# Editing a helical minibinder against a Bathyarchaeota protein

The target was the Metanogen output domain-containing protein from unclassified Candidatus Bathyarchaeota, possibly just one domain of it.

Target sequence: MCAGASVREEERRLRALVGFYDSFLKLTLKGLRDVVGERGALSVLKFAAREYGARLAKGFQALSSMDAKEALEEMLKRAGTEPSVTEEGGVLVITLRKCPFRRPEEEPLLCAITEGLIEGFLSAFKKARIHKQKTLAEGADSCVFSVEVLG

Starting binder sequence: DDPDESEAEEIEKALFMLELAIDIFKGAEKFLEKKMKKKKGGDDDKEEEMEEFIEMLKEWRRRLKEMEKELKKLLKKIKS

Modelled complex:
């Protein structure tokens, strides 16, 4: 009766507010690019995302016995990305079927956040370097990243 | 099948994204503030534009933190 409708209305309101801040993040990123240039914006995004990713990884290590691959997959699930993490010839291949951001083609620099997040997260386990293969923002069916584990 | 569990997962994603956004804004604020401290006199238009942008980031970070508090309250209700 009313209980289900009340929860759905609150969910809709919160979803709208989150979507609003997601859109505002895109506008803010555009403003950042205008103020410090594309290279500067990219540098800030990657650095901040790496810091956040590393912090998340330490939280996972403290609360579970998951290895790096399992922990990364769980983190990416929480970001709503429908992830798959496989290992091929000593390289992790990460496939995301959903972007954590809405309409990522509107602001391709947002992909730098995802790259930084993954790279920062994995750095808590071992040194890693991420390479973008293809993304939903570029019109692909999924985002695909490869990660070389360094040392 | 349980709508409360599905809603909780959506709220957890929203909290993840809010925390990510808060950290991104904080990083940008610190970077820009440091840049302004090192700035010699010169382009007042650029400095004013940067100051306005920094203030916007601070206001949005404050609002995101308020939103985060509300979402955490809702999540607690759903899981209780």
């Amino acid at each position: 009766m009313c209980a289900g409708a009340s929860v759905r209305e609150e969910e809709r309101r919160l979803r709208a507010l989150v979507g609003f801040y997601d859109s505002f993040l895109k506008l803010t990123l555009k403003g950042l690019r205008d103020v410090v240039g594309e290279r500067g914006a990219l540098s800030v995004l990657k650095f901040a995302a790496r810091e956040y990713g590393a912090r998340l990884a330490k939280g996972f290590q403290a609360l579970s016995s998951m290895d790096a691959k399992e922990a990364l997959e769980e983190m990416l699930k929480r970001a709503g990305t429908e992830p798959s993490v496989t290992e091929e010839g000593g390289v992790l291949v990460i496939t995301l079927r959903k972007c954590p951001f809405r309409r990522p083609e509107e602001e391709p620099l947002l992909c730098a956040i995802t790259e930084g997040l993954i790279e920062g997260f994995l750095s808590a386990f071992k040194k890693a370097r991420i390479h973008k293969q293809k993304t939903l923002a570029e019109g692909a069916d999924s985002c695909v990243f490869s990660v070389e584990v360094l040392g | 099948d349980d709508p409360d569990e599905s809603e909780a997962e959506e709220i957890e994603k929203a909290l993840f994204m809010l925390e990510l956004a808060i950290d991104i804004f904080k990083g940008a604020e610190k970077f820009l503030e440091k840049k302004m401290k090192k700035k010699k006199g010169g382009d007042d238009d650029k400095e004013e534009e940067m100051e306005e942008f920094i203030e916007m980031l601070k206001e949005w970070r404050r609002r995101l933190k308020e939103m985060e508090k509300e979402l955490k309250k809702l999540l607690k209700k759903i899981k209780s």

Every structure and binding outcome described here came from computation, not experiment.

Round 1. E10R and R63K were predicted to be tolerated, leaving the starting design as the parent sequence. Binder Glu10 had formed a salt bridge with target Arg15 while lying near the like-charged target Glu11. Arginine reversed the arrangement, pairing with Glu11 and approaching Arg15, so attraction and repulsion probably just traded places. On the binder's second helix, Lys63 gave up only a glancing contact with target Tyr21.

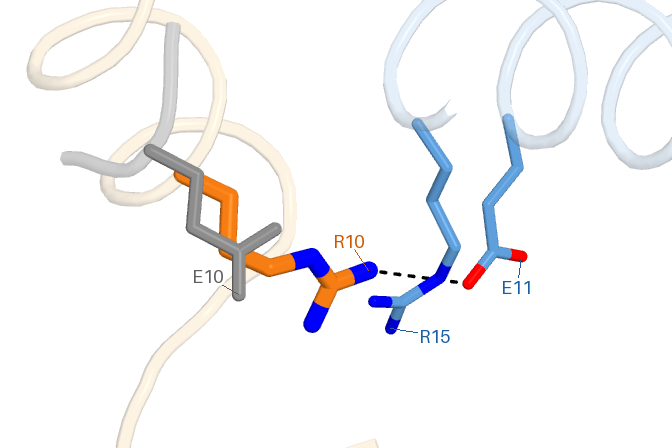
E10R beside target Glu11 and Arg15, with the old side chain in gray, the new one in orange and target residues in blue. Each close-up shows one of several predicted models, with close polar atoms joined by dashes; the description keeps to bonds found in a majority of the models.

Round 2. With M50W, the modelled interaction stayed about the same, and the edit was not kept. Met50, on the binder's second helix, had rested against target Val35, and the larger indole reached target Val36 as well. Elsewhere, binder Glu10 lost its salt bridge and binder Glu19 its hydrogen bond to target Tyr52, which may have offset the extra hydrophobic contact.

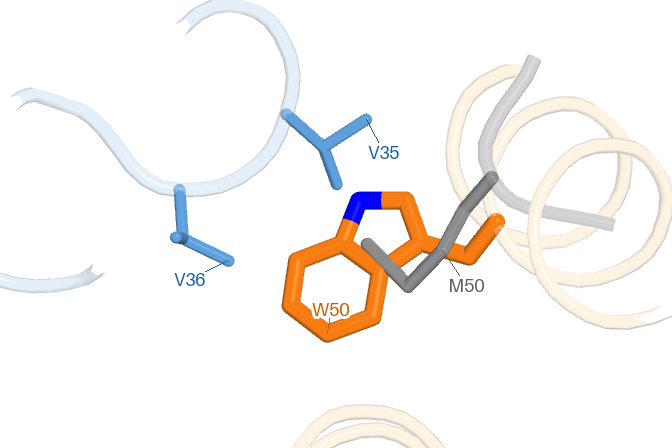
M50W with target Val35 and Val36.

Round 3. The combination of L20I, I24L and L64R was computed to be unfavorable and was dropped. In the parent sequence, binder Leu20 lay against target Tyr52 and Ile113, binder Ile24 against target Ala48 and Ile113, and binder Leu64 against target Tyr21. The variant could not be placed reliably on the target, so there were no new contacts to interpret. Altered branching on the first helix or a charge at a nonpolar contact on the second could have been responsible.

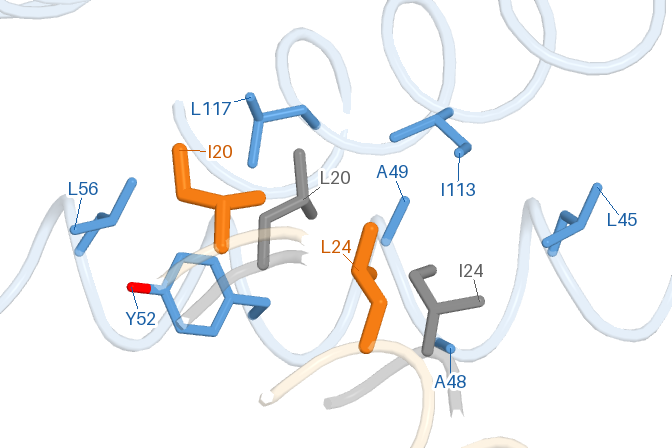
I24L and L20I among target residues including Ala48, Tyr52 and Ile113.

Round 4. D23Y and E49R were expected to enhance affinity, and both entered the parent sequence. Binder Asp23 had touched target Tyr52 and formed a salt bridge with target Arg55. Tyrosine spread across Glu51, Tyr52 and Arg55 of that target helix and hydrogen-bonded to the arginine. An aromatic ring can cover the aliphatic stems of charged side chains, which here seemed worth more than the ion pair. Binder position 49 made no lasting contact before or after, so D23Y was the likelier contributor, though it was not tested alone.

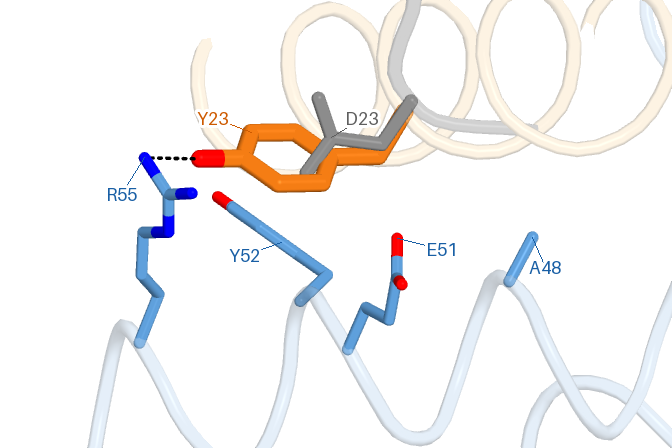
D23Y with target Ala48, Glu51, Tyr52 and Arg55.

Round 5. After I24D and F53M, the modelled interaction got weaker, and the parent sequence stood. Binder Ile24 had occupied a hydrophobic patch made of target Leu25, Leu45, Ala48, Ala49 and Ile113, whereas aspartate reached only the leucines. Binder Met53 kept the phenylalanine's contacts with target Thr28 and Gly31 but lost those with Leu32 and Val35. Stripping water from a carboxylate in such nonpolar surroundings was a plausible cost, although this round could not separate the two edits.

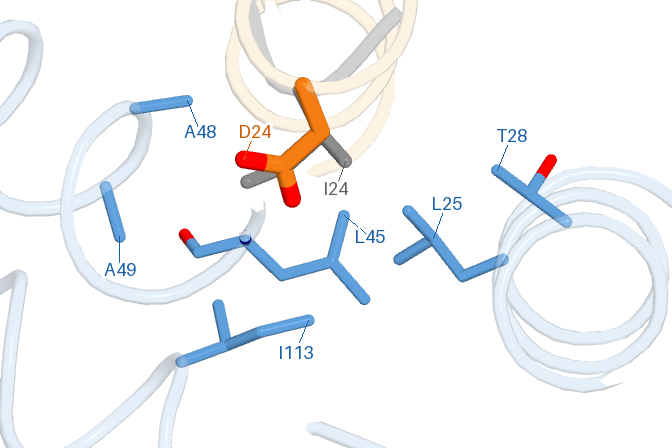
I24D with target Leu25, Thr28, Leu45, Ala48, Ala49 and Ile113.

Round 6. E12R, F53Y and L71E together were predicted to be damaging and were discarded. Binder Tyr53 added hydrogen bonds to the backbone of target Thr28 and Leu32, while binder position 12 still only grazed target Arg78. Toward the end of the binder's second helix, Leu71 had covered target Leu14 and Val18, and glutamate left these for target Leu17. Placing a charge along that hydrophobic stretch may have hurt, and the new hydrogen bonds did not rescue the set.

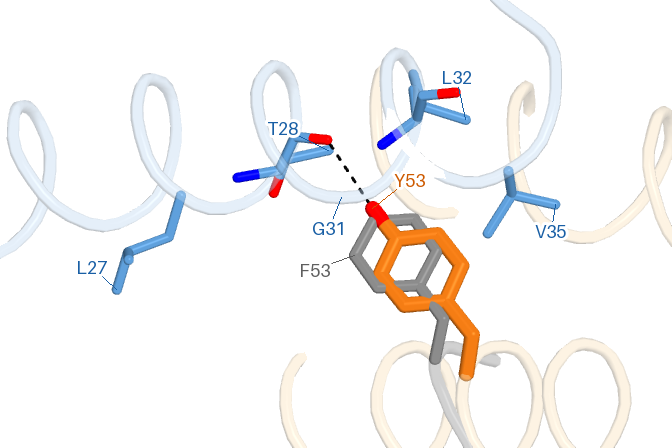
F53Y beside target Thr28, Gly31, Leu32 and Val35.

Round 7. I24A alone was computed to be roughly neutral, so isoleucine stayed. Binder Ala24 only skimmed target Leu25, Leu45 and Ala48, while binder Leu20 picked up target Ala49. Filling this patch completely was apparently unnecessary. That suggested that any penalty from the earlier aspartate had come from its charge more than from its smaller size.

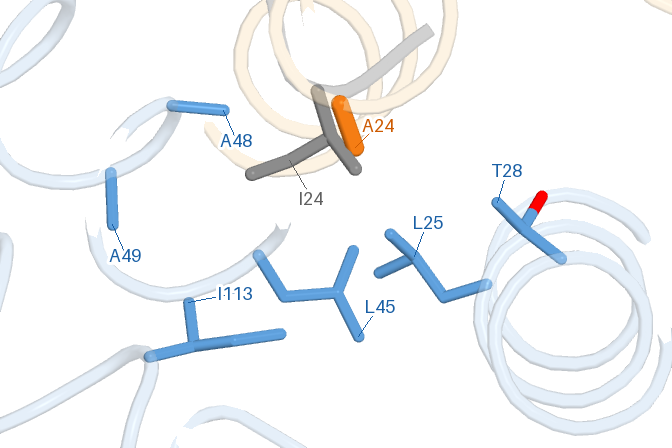
I24A among target residues including Leu25, Leu45 and Ala48.

Round 8. F31Y, L32M and F53M made the modelled interaction stronger, and all three were carried forward. Binder Phe31 had touched target Val44 alone, but tyrosine also reached target Val36 and Gly40. The flexible binder Met32 kept its predecessor's contact with target Leu32 and added Val36. Binder Met53 lay along target Thr28, Gly31 and Leu32, giving up Val35. Broader coverage around target Val36 was a reasonable explanation, but no single edit could be credited, and F53M had also appeared in the unfavorable pair of round 5.

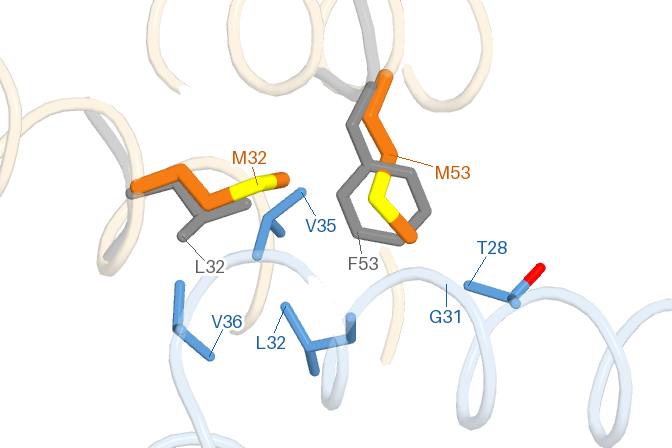
F53M and L32M with target Thr28, Gly31, Leu32, Val35 and Val36.

Round 9. The pair E12N and F25L was expected to reduce affinity and was not adopted. Binder Asn12 lost a marginal contact with target Arg78, and binder Leu25 still met target Thr28 as the phenylalanine had. The contacts therefore explained little. A smaller hydrophobic surface at position 25, or the loss of a loose attraction between glutamate and arginine, might have mattered.

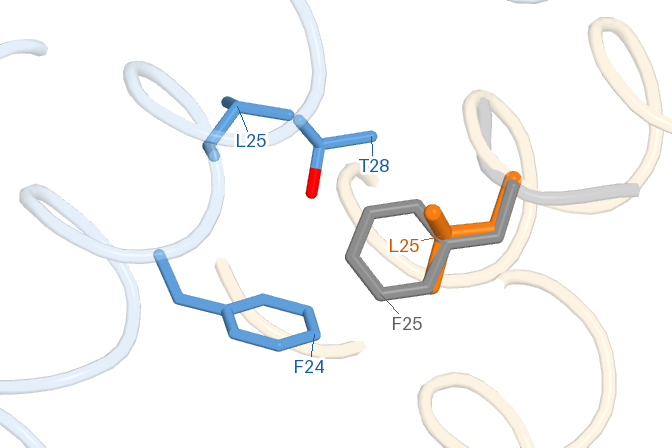
F25L beside target Phe24, Leu25 and Thr28.

Round 10. L20F with L64I was computed to be strongly unfavorable, and both leucines were retained. Binder Leu20 had fitted among target Tyr52, Phe101 and Ile113. Phenylalanine gained target Ala49 and Leu117 but lost the loop residue Phe101, while binder Ile64 no longer reached target Tyr21. The ring may have been too bulky for a site suited to leucine, although the contact lost on the second helix could also have contributed.

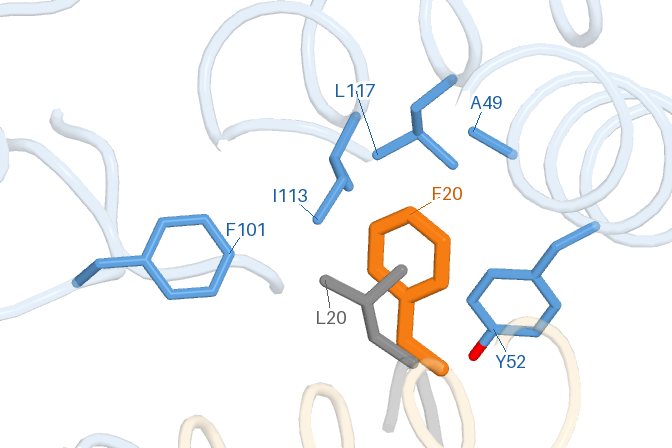
L20F with target Ala49, Tyr52, Phe101, Ile113 and Leu117.

Round 11. I11V and M53Y weakened the modelled interaction, leaving the parent sequence unchanged. Binder Val11 gained a contact with target Leu14. Binder Tyr53 reached target Val35 and again hydrogen-bonded to the backbone of target Thr28 and Leu32, so the contacts showed no obvious defect. Tyrosine at this position had now appeared in two unfavorable sets. Helical backbone groups already have hydrogen-bond partners, and perhaps offered too little to repay burial of a hydroxyl.

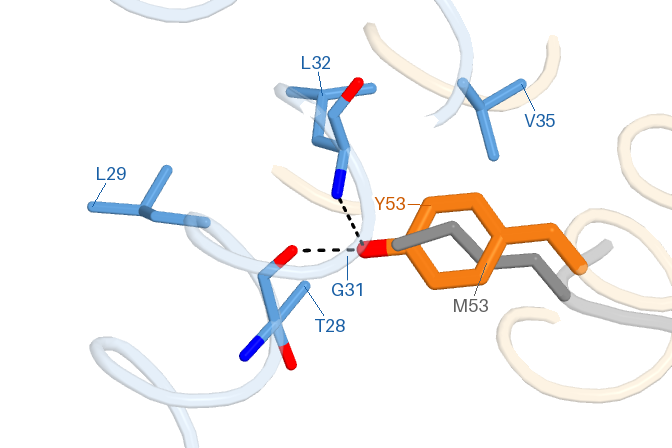
M53Y beside target Thr28, Gly31, Leu32 and Val35.

Round 12. E19K and K46Y were predicted to be severely damaging and were rejected. Binder Glu19 had both leaned on target Tyr52 and hydrogen-bonded to it. Lysine stayed against the ring but, unable to accept a hydrogen bond, lost the polar link, and neighboring binder Leu20 lost target Phe101. Binder position 46 merely brushed target Val35 with either side chain, which pointed to the charge reversal as the more probable cause.

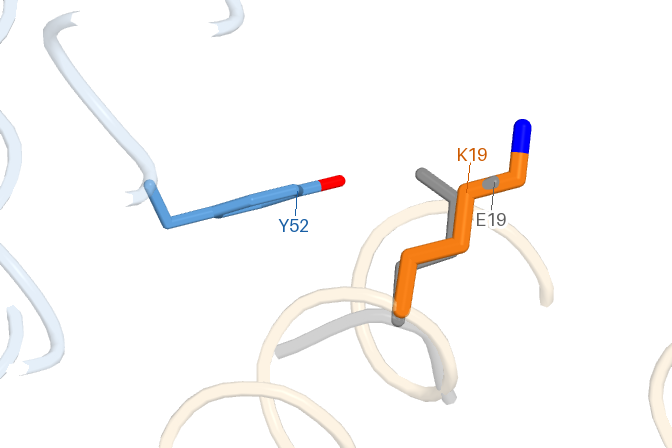
E19K next to target Tyr52.

Round 13. D4T and M36I left the expected affinity about where it was, and neither was kept. Both positions lay toward the ends of the binder's first helix, and neither engaged the target consistently before or after. A hydrogen bond from binder Lys13 to the backbone of target Pro100 disappeared with little apparent consequence.

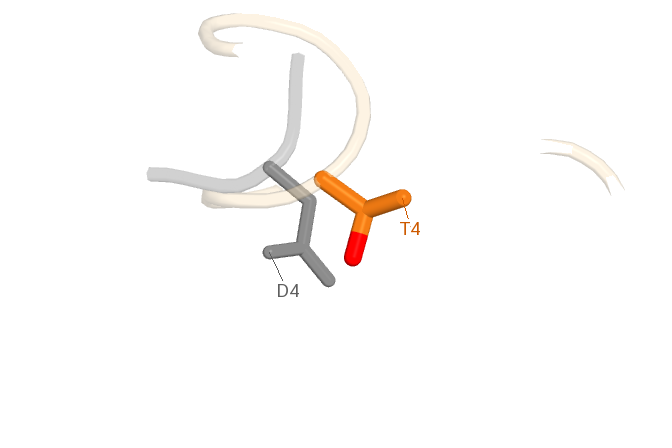
D4T, with no target residue near enough to be drawn.

Round 14. A21L was predicted to be advantageous and joined the parent sequence. Binder Ala21 had made no persistent contact, whereas leucine extended from the middle of the first helix to target Tyr21, Phe24 and Leu25. Other contacts adjusted: binder Ser6 gained a hydrogen bond to target Glu11, and binder Phe16 lost target Leu56 and Met75. Because the edit came alone, the gain belonged to it, most likely through burial of aromatic and aliphatic surface that a methyl group could not reach.

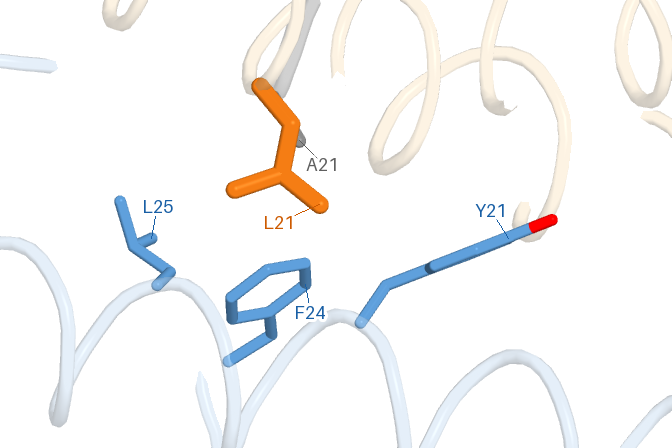
A21L with target Tyr21, Phe24 and Leu25.

Round 15. With L15A, Y31D and L57V, the modelled interaction got much weaker, and the set was abandoned. Binder Asp31 kept target Val44 but lost the tyrosine's contacts with target Val36 and Gly40. Binder Ala15 gave up a faint contact with target Tyr52, and binder position 57 remained at the fringe of target Thr28. Replacing a broad ring with a short, charged side chain between valines looked like the main liability, though the other two edits could have disturbed the binder's own packing.

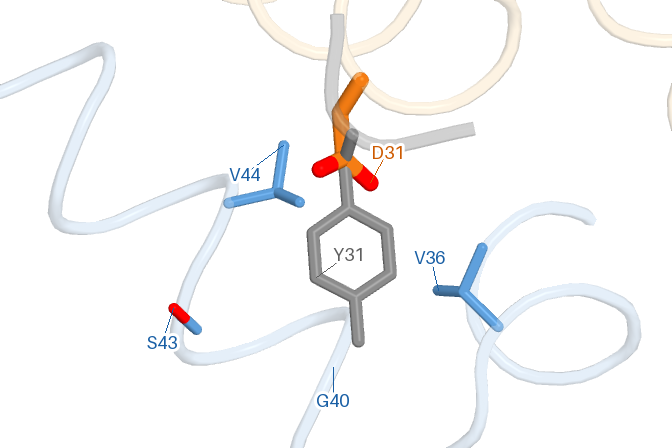
Y31D with target Val36, Gly40, Ser43 and Val44.

Round 16. L18V and Y23H were expected to reduce affinity sharply, so the parent sequence held. Binder Val18 no longer reached target Tyr21 as the longer leucine had. Binder His23 still met target Tyr52 and Arg55, even hydrogen-bonding to the latter, but did not extend to Glu51. Binder Phe16 also moved off target Tyr52 toward Leu56, Met75 and Arg78. Both edits shortened an interface side chain, and the hydrogen bond apparently could not make up for the lost coverage.

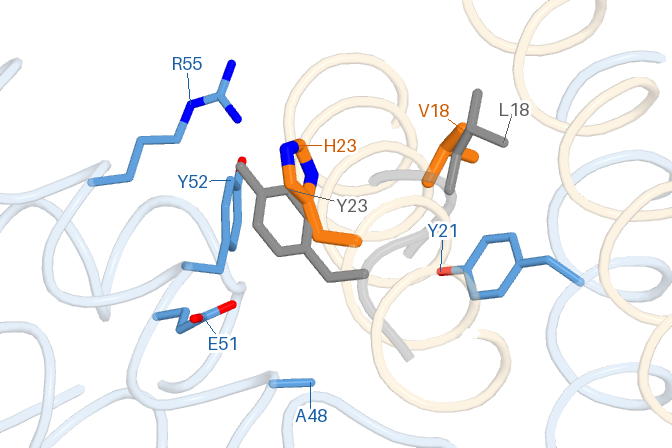
Y23H and L18V with target Tyr21, Glu51, Tyr52 and Arg55.

Round 17. S6H, L20S and L21F were computed to be highly unfavorable and were not carried forward. Binder His6 lost the serine's hydrogen bond to target Glu11. Binder Ser20 hydrogen-bonded to target Tyr52 but let go of Phe101 and Ile113, while binder Phe21 exchanged target Phe24 for Phe101. The whole binder shifted on the target. Removing a central hydrophobic side chain while enlarging its neighbor plausibly upset the fit, but the individual effects were unresolved.

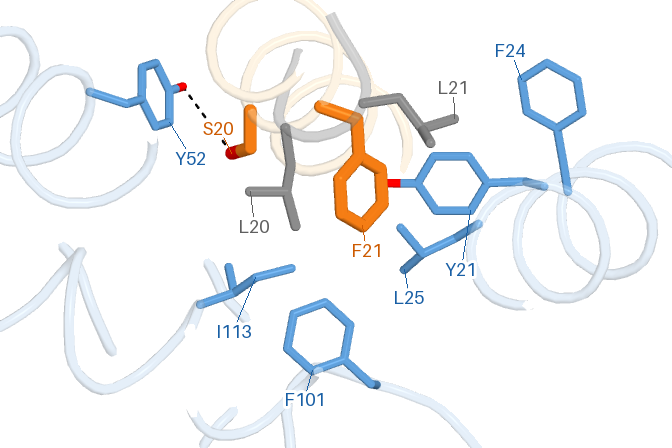
L21F and L20S with target Tyr21, Phe24, Leu25, Tyr52, Phe101 and Ile113.

The best design overall was the parent sequence established in round 14, carrying A21L, D23Y, F31Y, L32M, E49R and F53M. Its modelled interaction was far stronger than that of the starting design, and its interface was predicted with confidence.

Final binder sequence: DDPDESEAEEIEKALFMLELLIYIFKGAEKYMEKKMKKKKGGDDDKEERMEEMIEMLKEWRRRLKEMEKELKKLLKKIKS

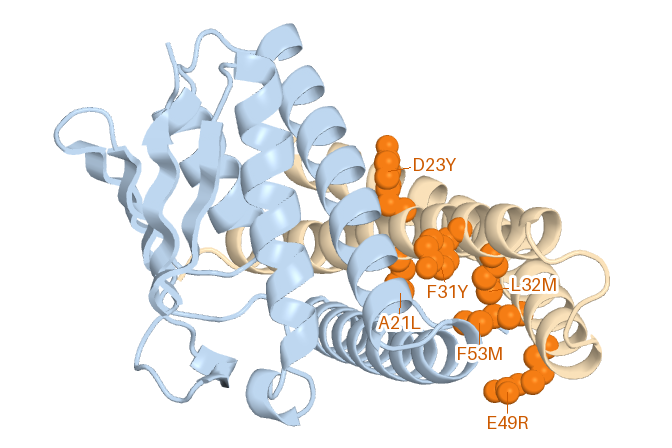
The whole final complex, with the target in pale blue, the binder in pale orange and the side chains that differ from the start as orange spheres.

The predictions favored a binder whose first helix laid a long hydrophobic face on the target. At its center, they preferred leucine at binder position 20, among target Tyr52, Phe101 and Ile113, and leucine at position 21, against target Tyr21, Phe24 and Leu25. Only the latter was isolated as a gain, so the other preferences were inferred from grouped edits. These included binder Tyr23 across target Glu51, Tyr52 and Arg55, binder Glu19 as a hydrogen-bond acceptor for target Tyr52, and binder Tyr31 and Met32 around target Val36. Large nonpolar side chains at binder positions 16, 18 and 25 completed that face, supported from the second helix by Met50, Met53, Trp60 and Leu71. Binder position 24 accepted either isoleucine or alanine, and position 10 either charge.

The predictions disfavored sets that put charges at the nonpolar contacts of binder positions 24, 31, 64 or 71, changed the size or branching of Leu20, or reversed the charge of Glu19. The same went for sets that shrank binder Leu18, Tyr23 or Phe25, or placed tyrosine at position 53. On this target, they generally favored well-fitted nonpolar coverage over an additional hydrogen bond.